# An antibody Fv against a DUF6429 domain

The target, a DUF6429 domain-containing protein from Pseudomonadota: MDPKPPVDTDRIDDAALALLLLGVWQKDPFSRALRTWKSFDWGVMNRLHEKGLIDDPVSKAKSVWLTEDGVKRAEAVFDELFRRA

The starting antibody Fv: VH: EVQLQESGPSLVKPSQTLSLTCSVTGDSITDDYWSWIRKFPGNKLEYMGYIDDEGKTLYHPSLKSRISITRDTSKNQYYLQLNSVTTEDTATYYCASHENGVWGAGTTVTVSS VL: DIVLTQSPATLSVTPGDSVSLSCRASQSVELYLHWYQQKSHESPRLLIKYTYFLESGIPSRFSGSGSGTDFTLSINSVETEDFGMYFCQQIYGPSYTFGGGTKLEIK

Predicted complex (target, then binder):
């Protein structure tokens, strides 16, 4: 019986980043940064932070900022995965 | 669940300060961004400004010299002050939550002698 | 300030029709555009965030599209509860400007 292939955590992280767009409730007035609810497990959220795609998720706030790079990548992945044909 | 209610005078004289209160229930004002918006006669909406979850403010550039938004976290209220009003400030004033997308019912303020 | 121009000013339709409401910006606002509904004697209600995303509780017959300077709110098969005013709002810049509105009314 062949073992399952390893999990592609980069693709998981991209999917999670794109889905964070659904929780956006604030835009920074002077940049492209967006504020959204913390929606995923700490492993995903920490990796997104390490990738420079969100601000530090370790805080008491219910929300986190997507950085400008995070927003750009989130929009691109969202278009790739979820836009209607 | 989140409810907002505006209160304050319905009539203000020109050159005076308009002061309004927004009372918030169902959420803490330290958890969201809270704004003031007004609707002029003729259905034109103007975004006036907000106070964020940390108490920092952002104001519409045309109002910056005469607007102040403050809060009292112990009362779960935030406030609008608009100085030096004219008849052009006659409008319905709404408070609103950014995170929840909920607006108050609005309060009509007339500026008249 | 970024000016948002909504057209048409009034749109008269019969329930069951599908409609599109236009919002055009004087400069690019990228995707930073919201849509609101305001029925008579009610406060405005957020319909669509960030060009595309329906707010919680909004029926799927509403959809948003566009980018940059040209945006559309679509209502598939208008229902009687949908009549009222519709406003777009840009959240790209600090003025957070609203459009002048489109009135959707029964024919």
């Amino acid at each position: 019986m062949d073992p399952k292939p390893p999990v592609d955590t980069d693709r998981i992280d991209d999917a999670a980043l794109a889905l964070l767009l659904l929780g956006v409730w604030q835009k920074d007035p002077f940049s492209r940064a967006l504020r959204t609810w913390k929606s995923f497990d700490w492993g995903v959220m920490n990796r997104l932070h390490e990738k420079g795609l969100i601000d530090d998720p370790v805080s008491k706030a219910k929300s986190v900022w997507l950085t400008e790079d995070g927003v750009k990548r989130a929009e691109a992945v969202f278009d790739e995965l979820f836009r209607r044909a | 669940e989140v409810q907002l209610q505006e209160s304050g005078p319905s009539l203000v004289k020109p050159s005076q300060t308009l002061s309004l209160t927004c009372s918030v229930t169902g959420d803490s004002i330290t958890d969201d961004y809270w704004s003031w918006i007004r609707k002029f006669p003729g259905n034109k909406l103007e975004y006036m400004g907000y106070i964020d979850d940390e108490g920092k403010t952002l104001y519409h550039p045309s109002l910056k010299s005469r607007i102040s938004i403050t809060r009292d976290t112990s009362k779960n209220q935030y406030y609008l002050q608009l100085n030096s009003v004219t008849t052009e400030d006659t409008a319905t004033y709404y408070c609103a939550s950014h995170e929840n997308g909920v607006w108050g019912a609005g309060t009509t303020v007339t500026v008249s002698s | 300030d970024i000016v948002l121009t909504q057209s048409p000013a009034t749109l008269s339709v019969t329930p069951g029709d599908s409609v599109s409401l236009s919002c055009r910006a004087s400069q690019s606002v990228e995707l930073y555009l919201h849509w609101y509904q305001q029925k008579s004697h009610e406060s405005p209600r957020l319909l669509i965030k960030y060009t595309y995303f329906l707010e919680s509780g909004i029926p799927s017959r509403f959809s948003g599209s566009g980018s940059g300077t040209d945006f559309t709110l679509s209502i598939n098969s208008v229902e009687t509860e949908d009549f009222g005013m519709y406003f777009c709002q840009q959240i790209y810049g600090p003025s957070y400007t609203f459009g002048g509105g489109t009135k959707l009314e029964i024919k």

The site centres on the target's strand residues Trp25, Gln26, Lys27, Leu34 and Trp37. A loop bearing Pro29 and Phe30 lies alongside, as do helices bearing Leu21, Leu22, Glu75 and Phe78. Each chain is numbered sequentially, and antibody residues are marked heavy-chain or light-chain. All structures and outcomes here are computed rather than measured, so they may be mistaken.

## The CDR3 loops and their neighbours

What happens when light-chain Ile91 goes to Pro and light-chain Tyr96 to Ile? The pair is predicted to diminish binding greatly, and no reliable pose emerges. Ile91 packs against the target's Lys27, while Tyr96 hydrogen-bonds to Gln26 and the Lys27 backbone and rests on Pro29. Isoleucine cannot make those side-chain bonds, and proline may distort the loop.

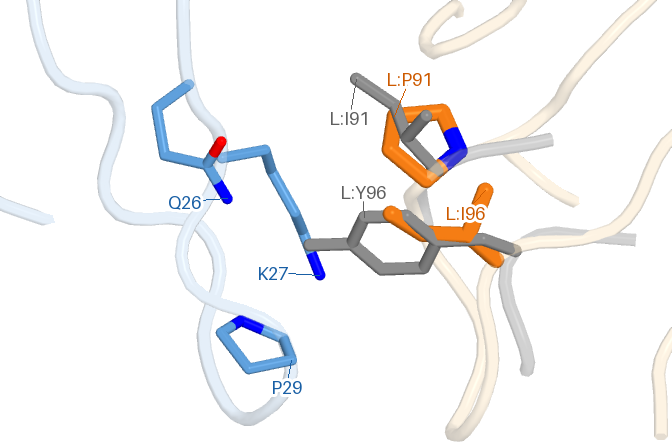
Light-chain Ile91 to Pro and Tyr96 to Ile, overlaid on the earlier pose near target Gln26, Lys27 and Pro29, with old side chains gray, new ones orange and target residues blue. Throughout, dashed lines are the polar contacts of just the one model drawn; the text counts only contacts that most of the models share.

How does heavy-chain Glu99 to Ile fare alongside light-chain Tyr52 to Asn? Predicted binding drops sharply, and the Fv cannot be placed with confidence. Glu99 lies against the target's Trp25 and Trp37 and hydrogen-bonds to the latter, which isoleucine's side chain cannot do. Asparagine may also be too short to keep Tyr52's bond to target Arg83.

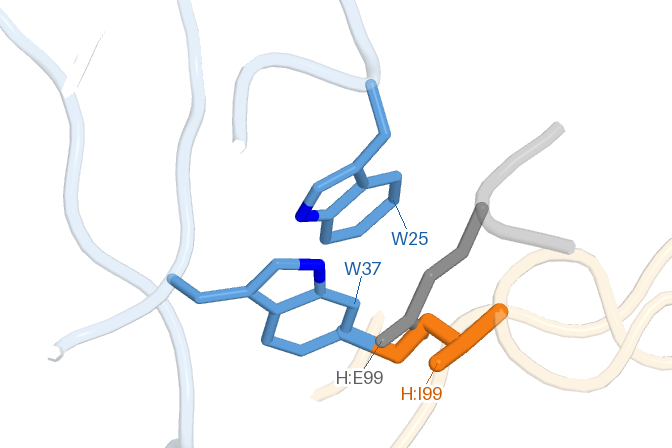
Heavy-chain Glu99 to Ile, with target Trp25 and Trp37.

What follows from heavy-chain Tyr33 to Val with light-chain Tyr92 to His? This variant is expected to diminish binding severely, leaving the pose uncertain. Tyr33 covers the target's Trp25 and Gln26, and valine offers much less surface. Tyr92 bonds to target Lys27 through its backbone, which histidine could in principle still do.

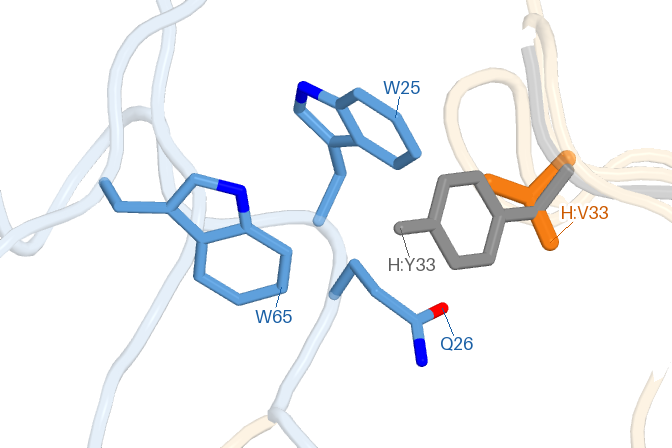
Heavy-chain Tyr33 to Val, overlaid on the earlier pose beside target Trp25, Gln26 and Trp65.

And heavy-chain Tyr33 to Trp with heavy-chain His98 to Asn? Together they are predicted to boost binding, and the variant becomes the running best. Trp33 keeps the target's Trp25 and Gln26 and also reaches Trp65, while Asn98 preserves histidine's packing on Trp25 and bond to Gln26. Elsewhere, heavy-chain Asp27 gains a salt bridge to target Lys62, and heavy-chain Glu99 a bond to Ser63. The broader ring plausibly suits this aromatic patch, though neither replacement is tested alone.

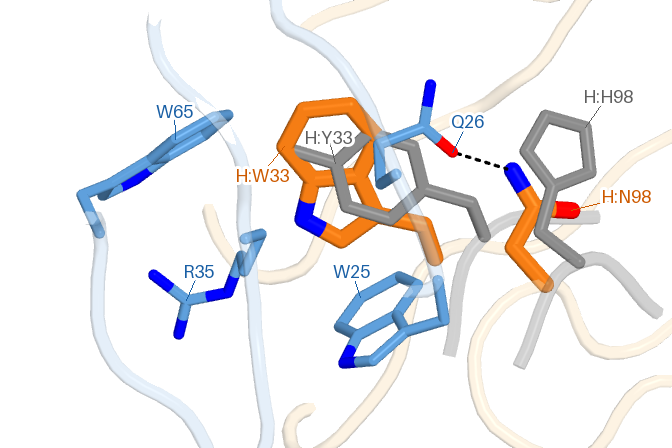
Heavy-chain Tyr33 to Trp and His98 to Asn, with target Trp25, Gln26, Arg35 and Trp65.

## The target's loop and helical flank

What do heavy-chain Leu58 to Thr and light-chain Tyr32 to Glu do? They bring a large predicted loss, with no dependable pose. Leu58 sits against the target's Pro29 and Phe30, and Tyr32 against Lys27 and Leu34. Both new side chains are smaller and more polar, so lost hydrophobic packing is a likely cause.

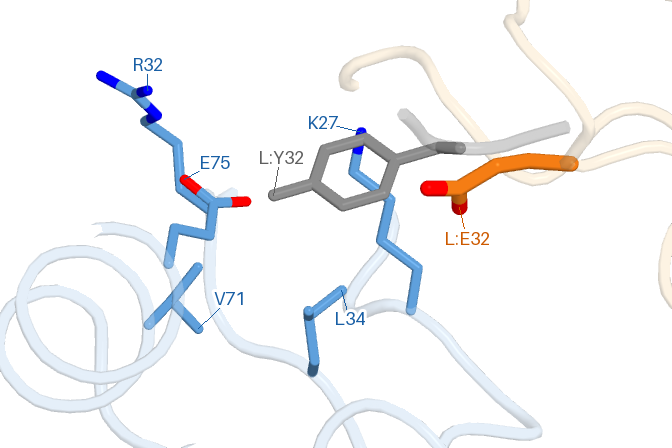
Light-chain Tyr32 to Glu, with target Lys27, Arg32, Leu34, Val71 and Glu75.

What is the effect of light-chain Lys49 to Asp with light-chain Tyr52 to Trp? The combination is predicted to diminish binding. Lys49, a framework residue, skims the target from Leu22 to Trp25 and at Trp37, whereas aspartate grazes only Leu22 and Val24. Trp52 adds packing on target Phe78 and still touches Arg83, but loses the hydrogen bond to it. Light-chain Tyr92 also stops packing on Lys27. The added ring surface apparently cannot offset these losses.

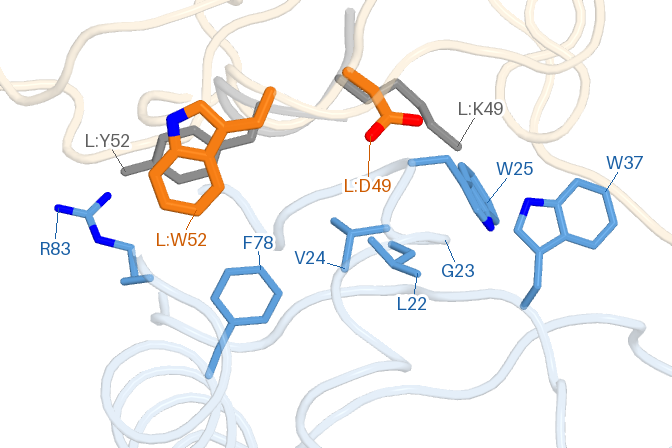
Light-chain Lys49 to Asp and Tyr52 to Trp, with target Leu22, Gly23, Val24, Trp25, Trp37, Phe78 and Arg83.

Where do heavy-chain Tyr50 to Trp and light-chain Leu31 to Pro lead? Modelled binding falls steeply, and no trustworthy pose is found. Tyr50 only brushes the target's Gln26 and Pro29, and Leu31 only brushes Glu75, so the contacts do not explain the result. Crowding or a bent CDR-L1 are possibilities.

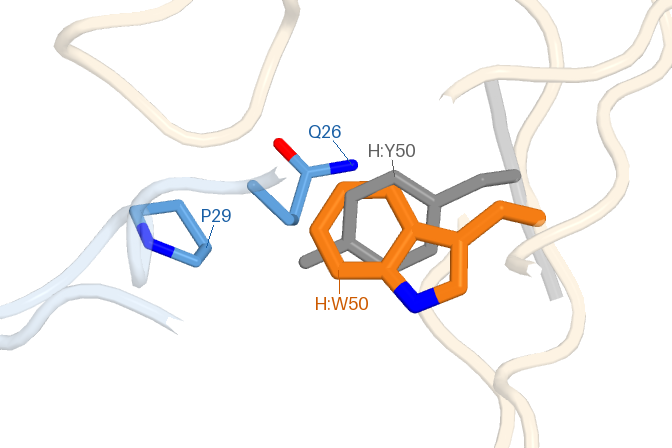
Heavy-chain Tyr50 to Trp, with target Gln26 and Pro29.

What about light-chain Tyr52 to Asn with light-chain Tyr92 to Arg? These are predicted to diminish binding heavily, and the pose is unresolved. Asparagine probably falls short of the target's Arg83, which Tyr52 both touches and hydrogen-bonds. Arg92 would put a positive charge where tyrosine packs against target Lys27, inviting repulsion.

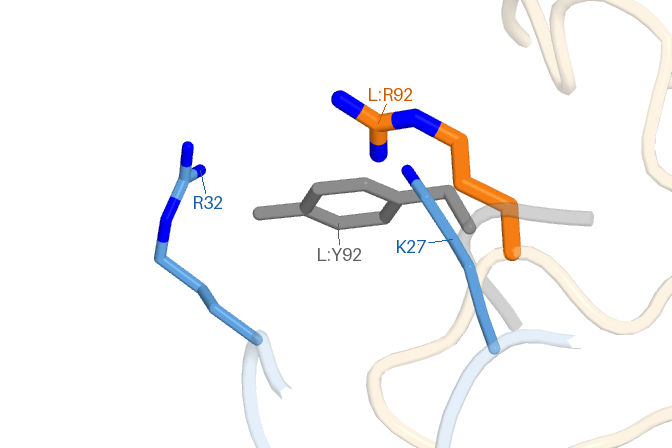
Light-chain Tyr92 to Arg, with target Lys27 and Arg32.

## The target's strands and their margins

How does the Fv respond to heavy-chain Asp53 to Trp and heavy-chain Glu99 to Leu? Expected binding is far weaker, without a credible pose. Tryptophan cannot replace Asp53's salt bridge to the target's Arg35. Leucine might still cover Trp25 and Trp37, but lacks the polar tip with which Glu99 bonds to Trp37 and Ser63.

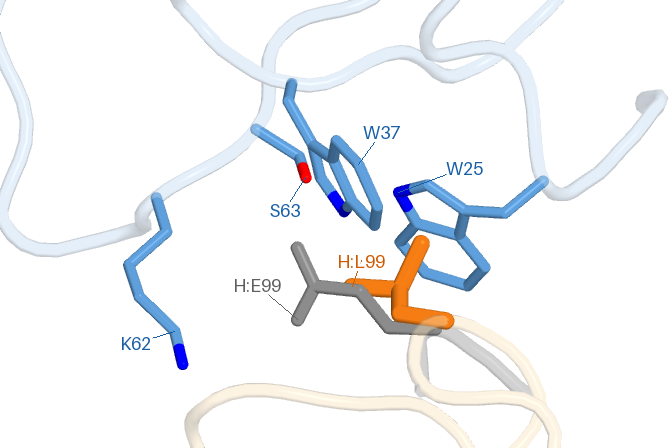
Heavy-chain Glu99 to Leu, overlaid on the earlier pose beside target Trp25, Trp37, Lys62 and Ser63.

What comes of heavy-chain Glu99 to Gln with light-chain Tyr92 to Gln? The variant is predicted to boost binding and takes over as the running best. Gln99 keeps the packing on the target's Trp25 and Trp37 and the bond to Ser63, but drops the bond to Trp37. Gln92 retains tyrosine's packing and backbone bond with Lys27. No new contact explains the gain, although a neutral amide may be easier to bury against tryptophans than a carboxylate.

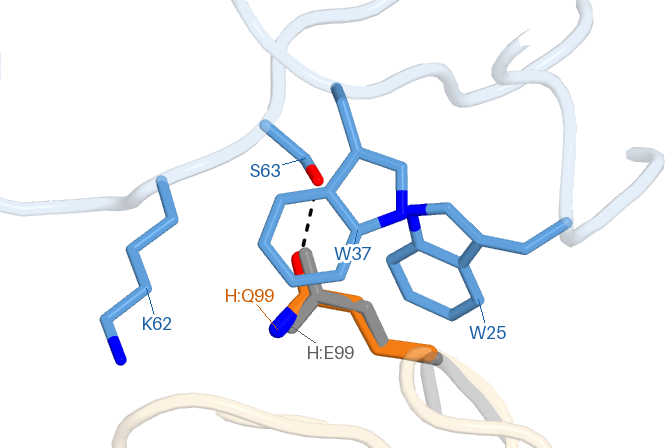
Heavy-chain Glu99 to Gln, with target Trp25, Trp37, Lys62 and Ser63.

What results from light-chain Lys49 to Glu and light-chain Tyr96 to Phe? A major loss of binding is predicted, and the placement becomes unreliable. Phenylalanine lacks the hydroxyl that lets Tyr96 bond to the target's Gln26 and Lys27 backbone. Lys49 makes only glancing contact with Leu22, Gly23 and Val24, but reversing its charge could matter too.

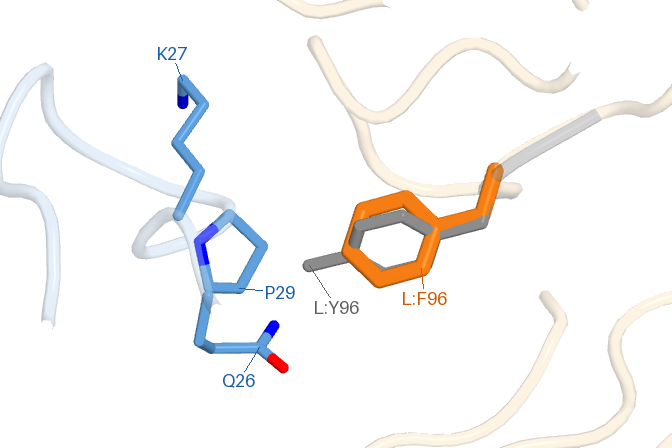
Light-chain Tyr96 to Phe, overlaid on the earlier pose near target Gln26, Lys27 and Pro29.

How do heavy-chain Asn98 to Tyr and heavy-chain Gln99 to Ile work out? They are expected to diminish binding drastically, with no convincing pose. The two amides flank the target's Trp25 and bond to Gln26 and Ser63 respectively. Tyrosine may be too bulky at 98, and isoleucine again removes the polar group at 99.

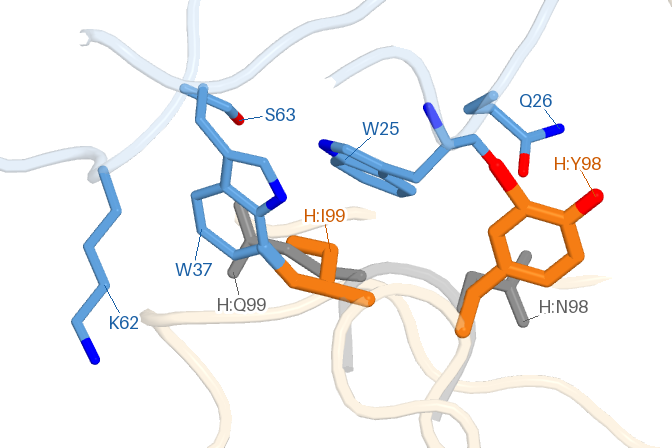
Heavy-chain Asn98 to Tyr and Gln99 to Ile, with target Trp25, Gln26, Trp37, Lys62 and Ser63.

What happens with light-chain Phe53 to Leu and light-chain Ile91 to Thr? Computed binding is much poorer, and the pose is in doubt. Phe53 spans the target's Leu21, Leu22 and Phe78, a hydrophobic patch that leucine may fill less well. Ile91 has little contact with Lys27 here, though it could help support its loop.

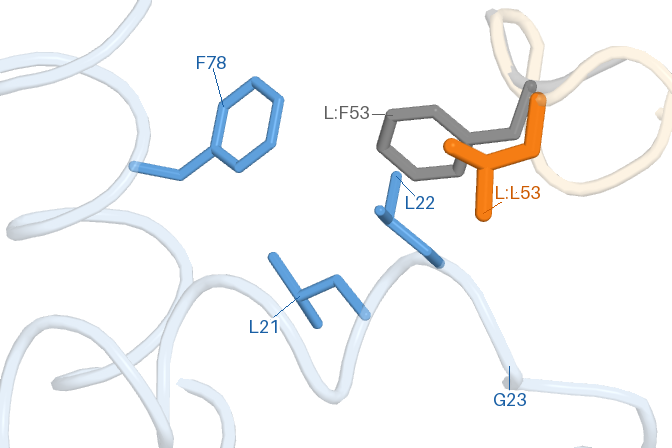
Light-chain Phe53 to Leu, overlaid on the earlier pose beside target Leu21, Leu22, Gly23 and Phe78.

And heavy-chain Gln99 to Glu with light-chain Gln92 to Phe? This pairing is predicted to diminish binding. Glu99 keeps glutamine's contacts and even adds a salt bridge to the target's Lys62. Phe92 holds the backbone bond to Lys27 but no longer packs against it. That loss, or the cost of burying a charge at 99, may outweigh the bridge.

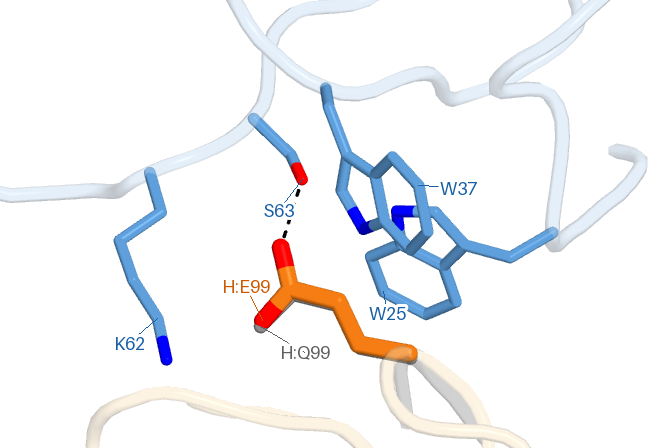
Heavy-chain Gln99 to Glu, with target Trp25, Trp37, Lys62 and Ser63.

## CDR-L2 and the CDR3 loops

What do light-chain Tyr50 to Leu and light-chain Tyr52 to Arg bring? They are predicted to boost binding, giving a new running best. Leu50 gives up the target's Leu21 and a bond to Glu75, keeps Leu34 and picks up Val24. Arg52 leaves Arg83 to lie against Phe78 and form a salt bridge with Asp79. Light-chain Lys49 gains a bond to the Leu22 backbone and light-chain Ile91 packs on Lys27, while heavy-chain Asp27 loses its bridge to Lys62. Arginine's reach and charge seem suited to this acidic helix, but the credit cannot be split.

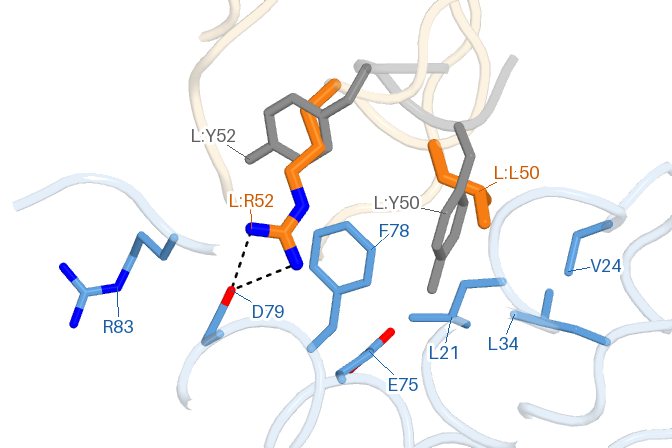
Light-chain Tyr50 to Leu and Tyr52 to Arg, with target Leu21, Val24, Leu34, Glu75, Phe78, Asp79 and Arg83.

How does heavy-chain Gln99 to Tyr do with light-chain Tyr96 to Glu? Predicted binding declines, so the running best stands. Tyr99 still packs on the target's Trp25 and Trp37 but loses the bond to Ser63. Glu96 makes no lasting contact, whereas tyrosine bonds to the Lys27 backbone and touches Pro29. Light-chain Pro94 now meets Pro29, which apparently does not compensate.

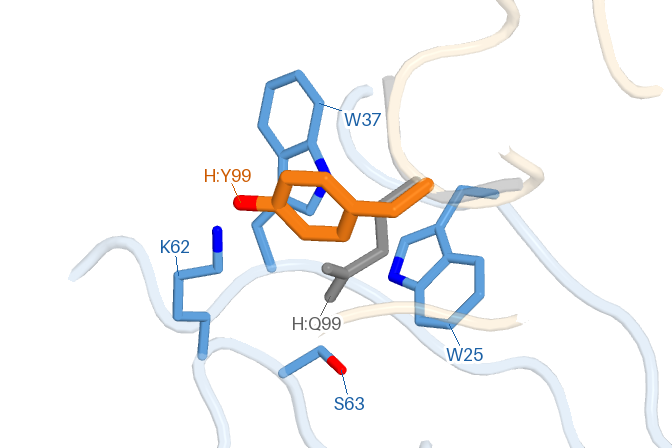
Heavy-chain Gln99 to Tyr, with target Trp25, Trp37, Lys62 and Ser63.

## What the target wants

The overall best carries heavy-chain Trp33, Asn98 and Gln99 with light-chain Leu50, Arg52 and Gln92. It is predicted to bind far better than the start, with moderate confidence in the modelled interface.

Its sequence: VH: EVQLQESGPSLVKPSQTLSLTCSVTGDSITDDWWSWIRKFPGNKLEYMGYIDDEGKTLYHPSLKSRISITRDTSKNQYYLQLNSVTTEDTATYYCASNQNGVWGAGTTVTVSS VL: DIVLTQSPATLSVTPGDSVSLSCRASQSVELYLHWYQQKSHESPRLLIKLTRFLESGIPSRFSGSGSGTDFTLSINSVETEDFGMYFCQQIQGPSYTFGGGTKLEIK

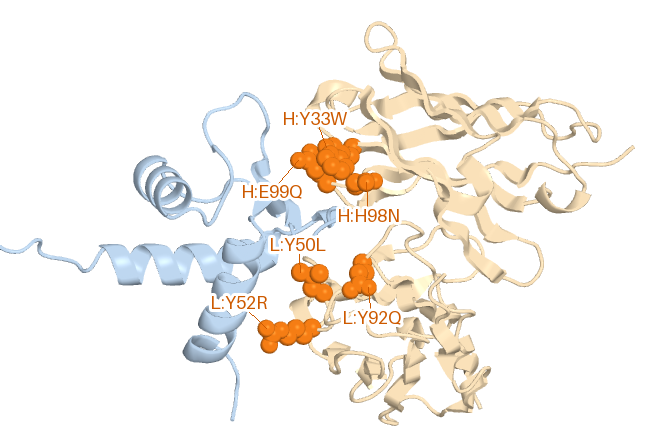
The whole final complex, with the target pale blue, the antibody pale orange and side chains that differ from the start as orange spheres.

Because replacements come in pairs, preferences at single positions remain inferences. Around the target's Trp25, the predictions favor a broad aromatic at heavy-chain 33 and neutral amides at heavy-chain 98 and 99 that both pack and hydrogen-bond. Along Lys27 to Phe30, they favor light-chain Tyr32, Ile91, Gln92 and Tyr96, with heavy-chain Leu58. Toward the helices, they favor light-chain Lys49 for backbone bonds, Leu50 and Phe53 for hydrophobic packing, and Arg52 to reach Asp79.

The predictions argue against aliphatic side chains at heavy-chain 99, acids at light-chain 49, asparagine at light-chain 52 and prolines at light-chain 31 or 91. They also discourage shrinking heavy-chain 33 or light-chain 32 and 53, and every variant that replaces light-chain Tyr96 is predicted to diminish binding.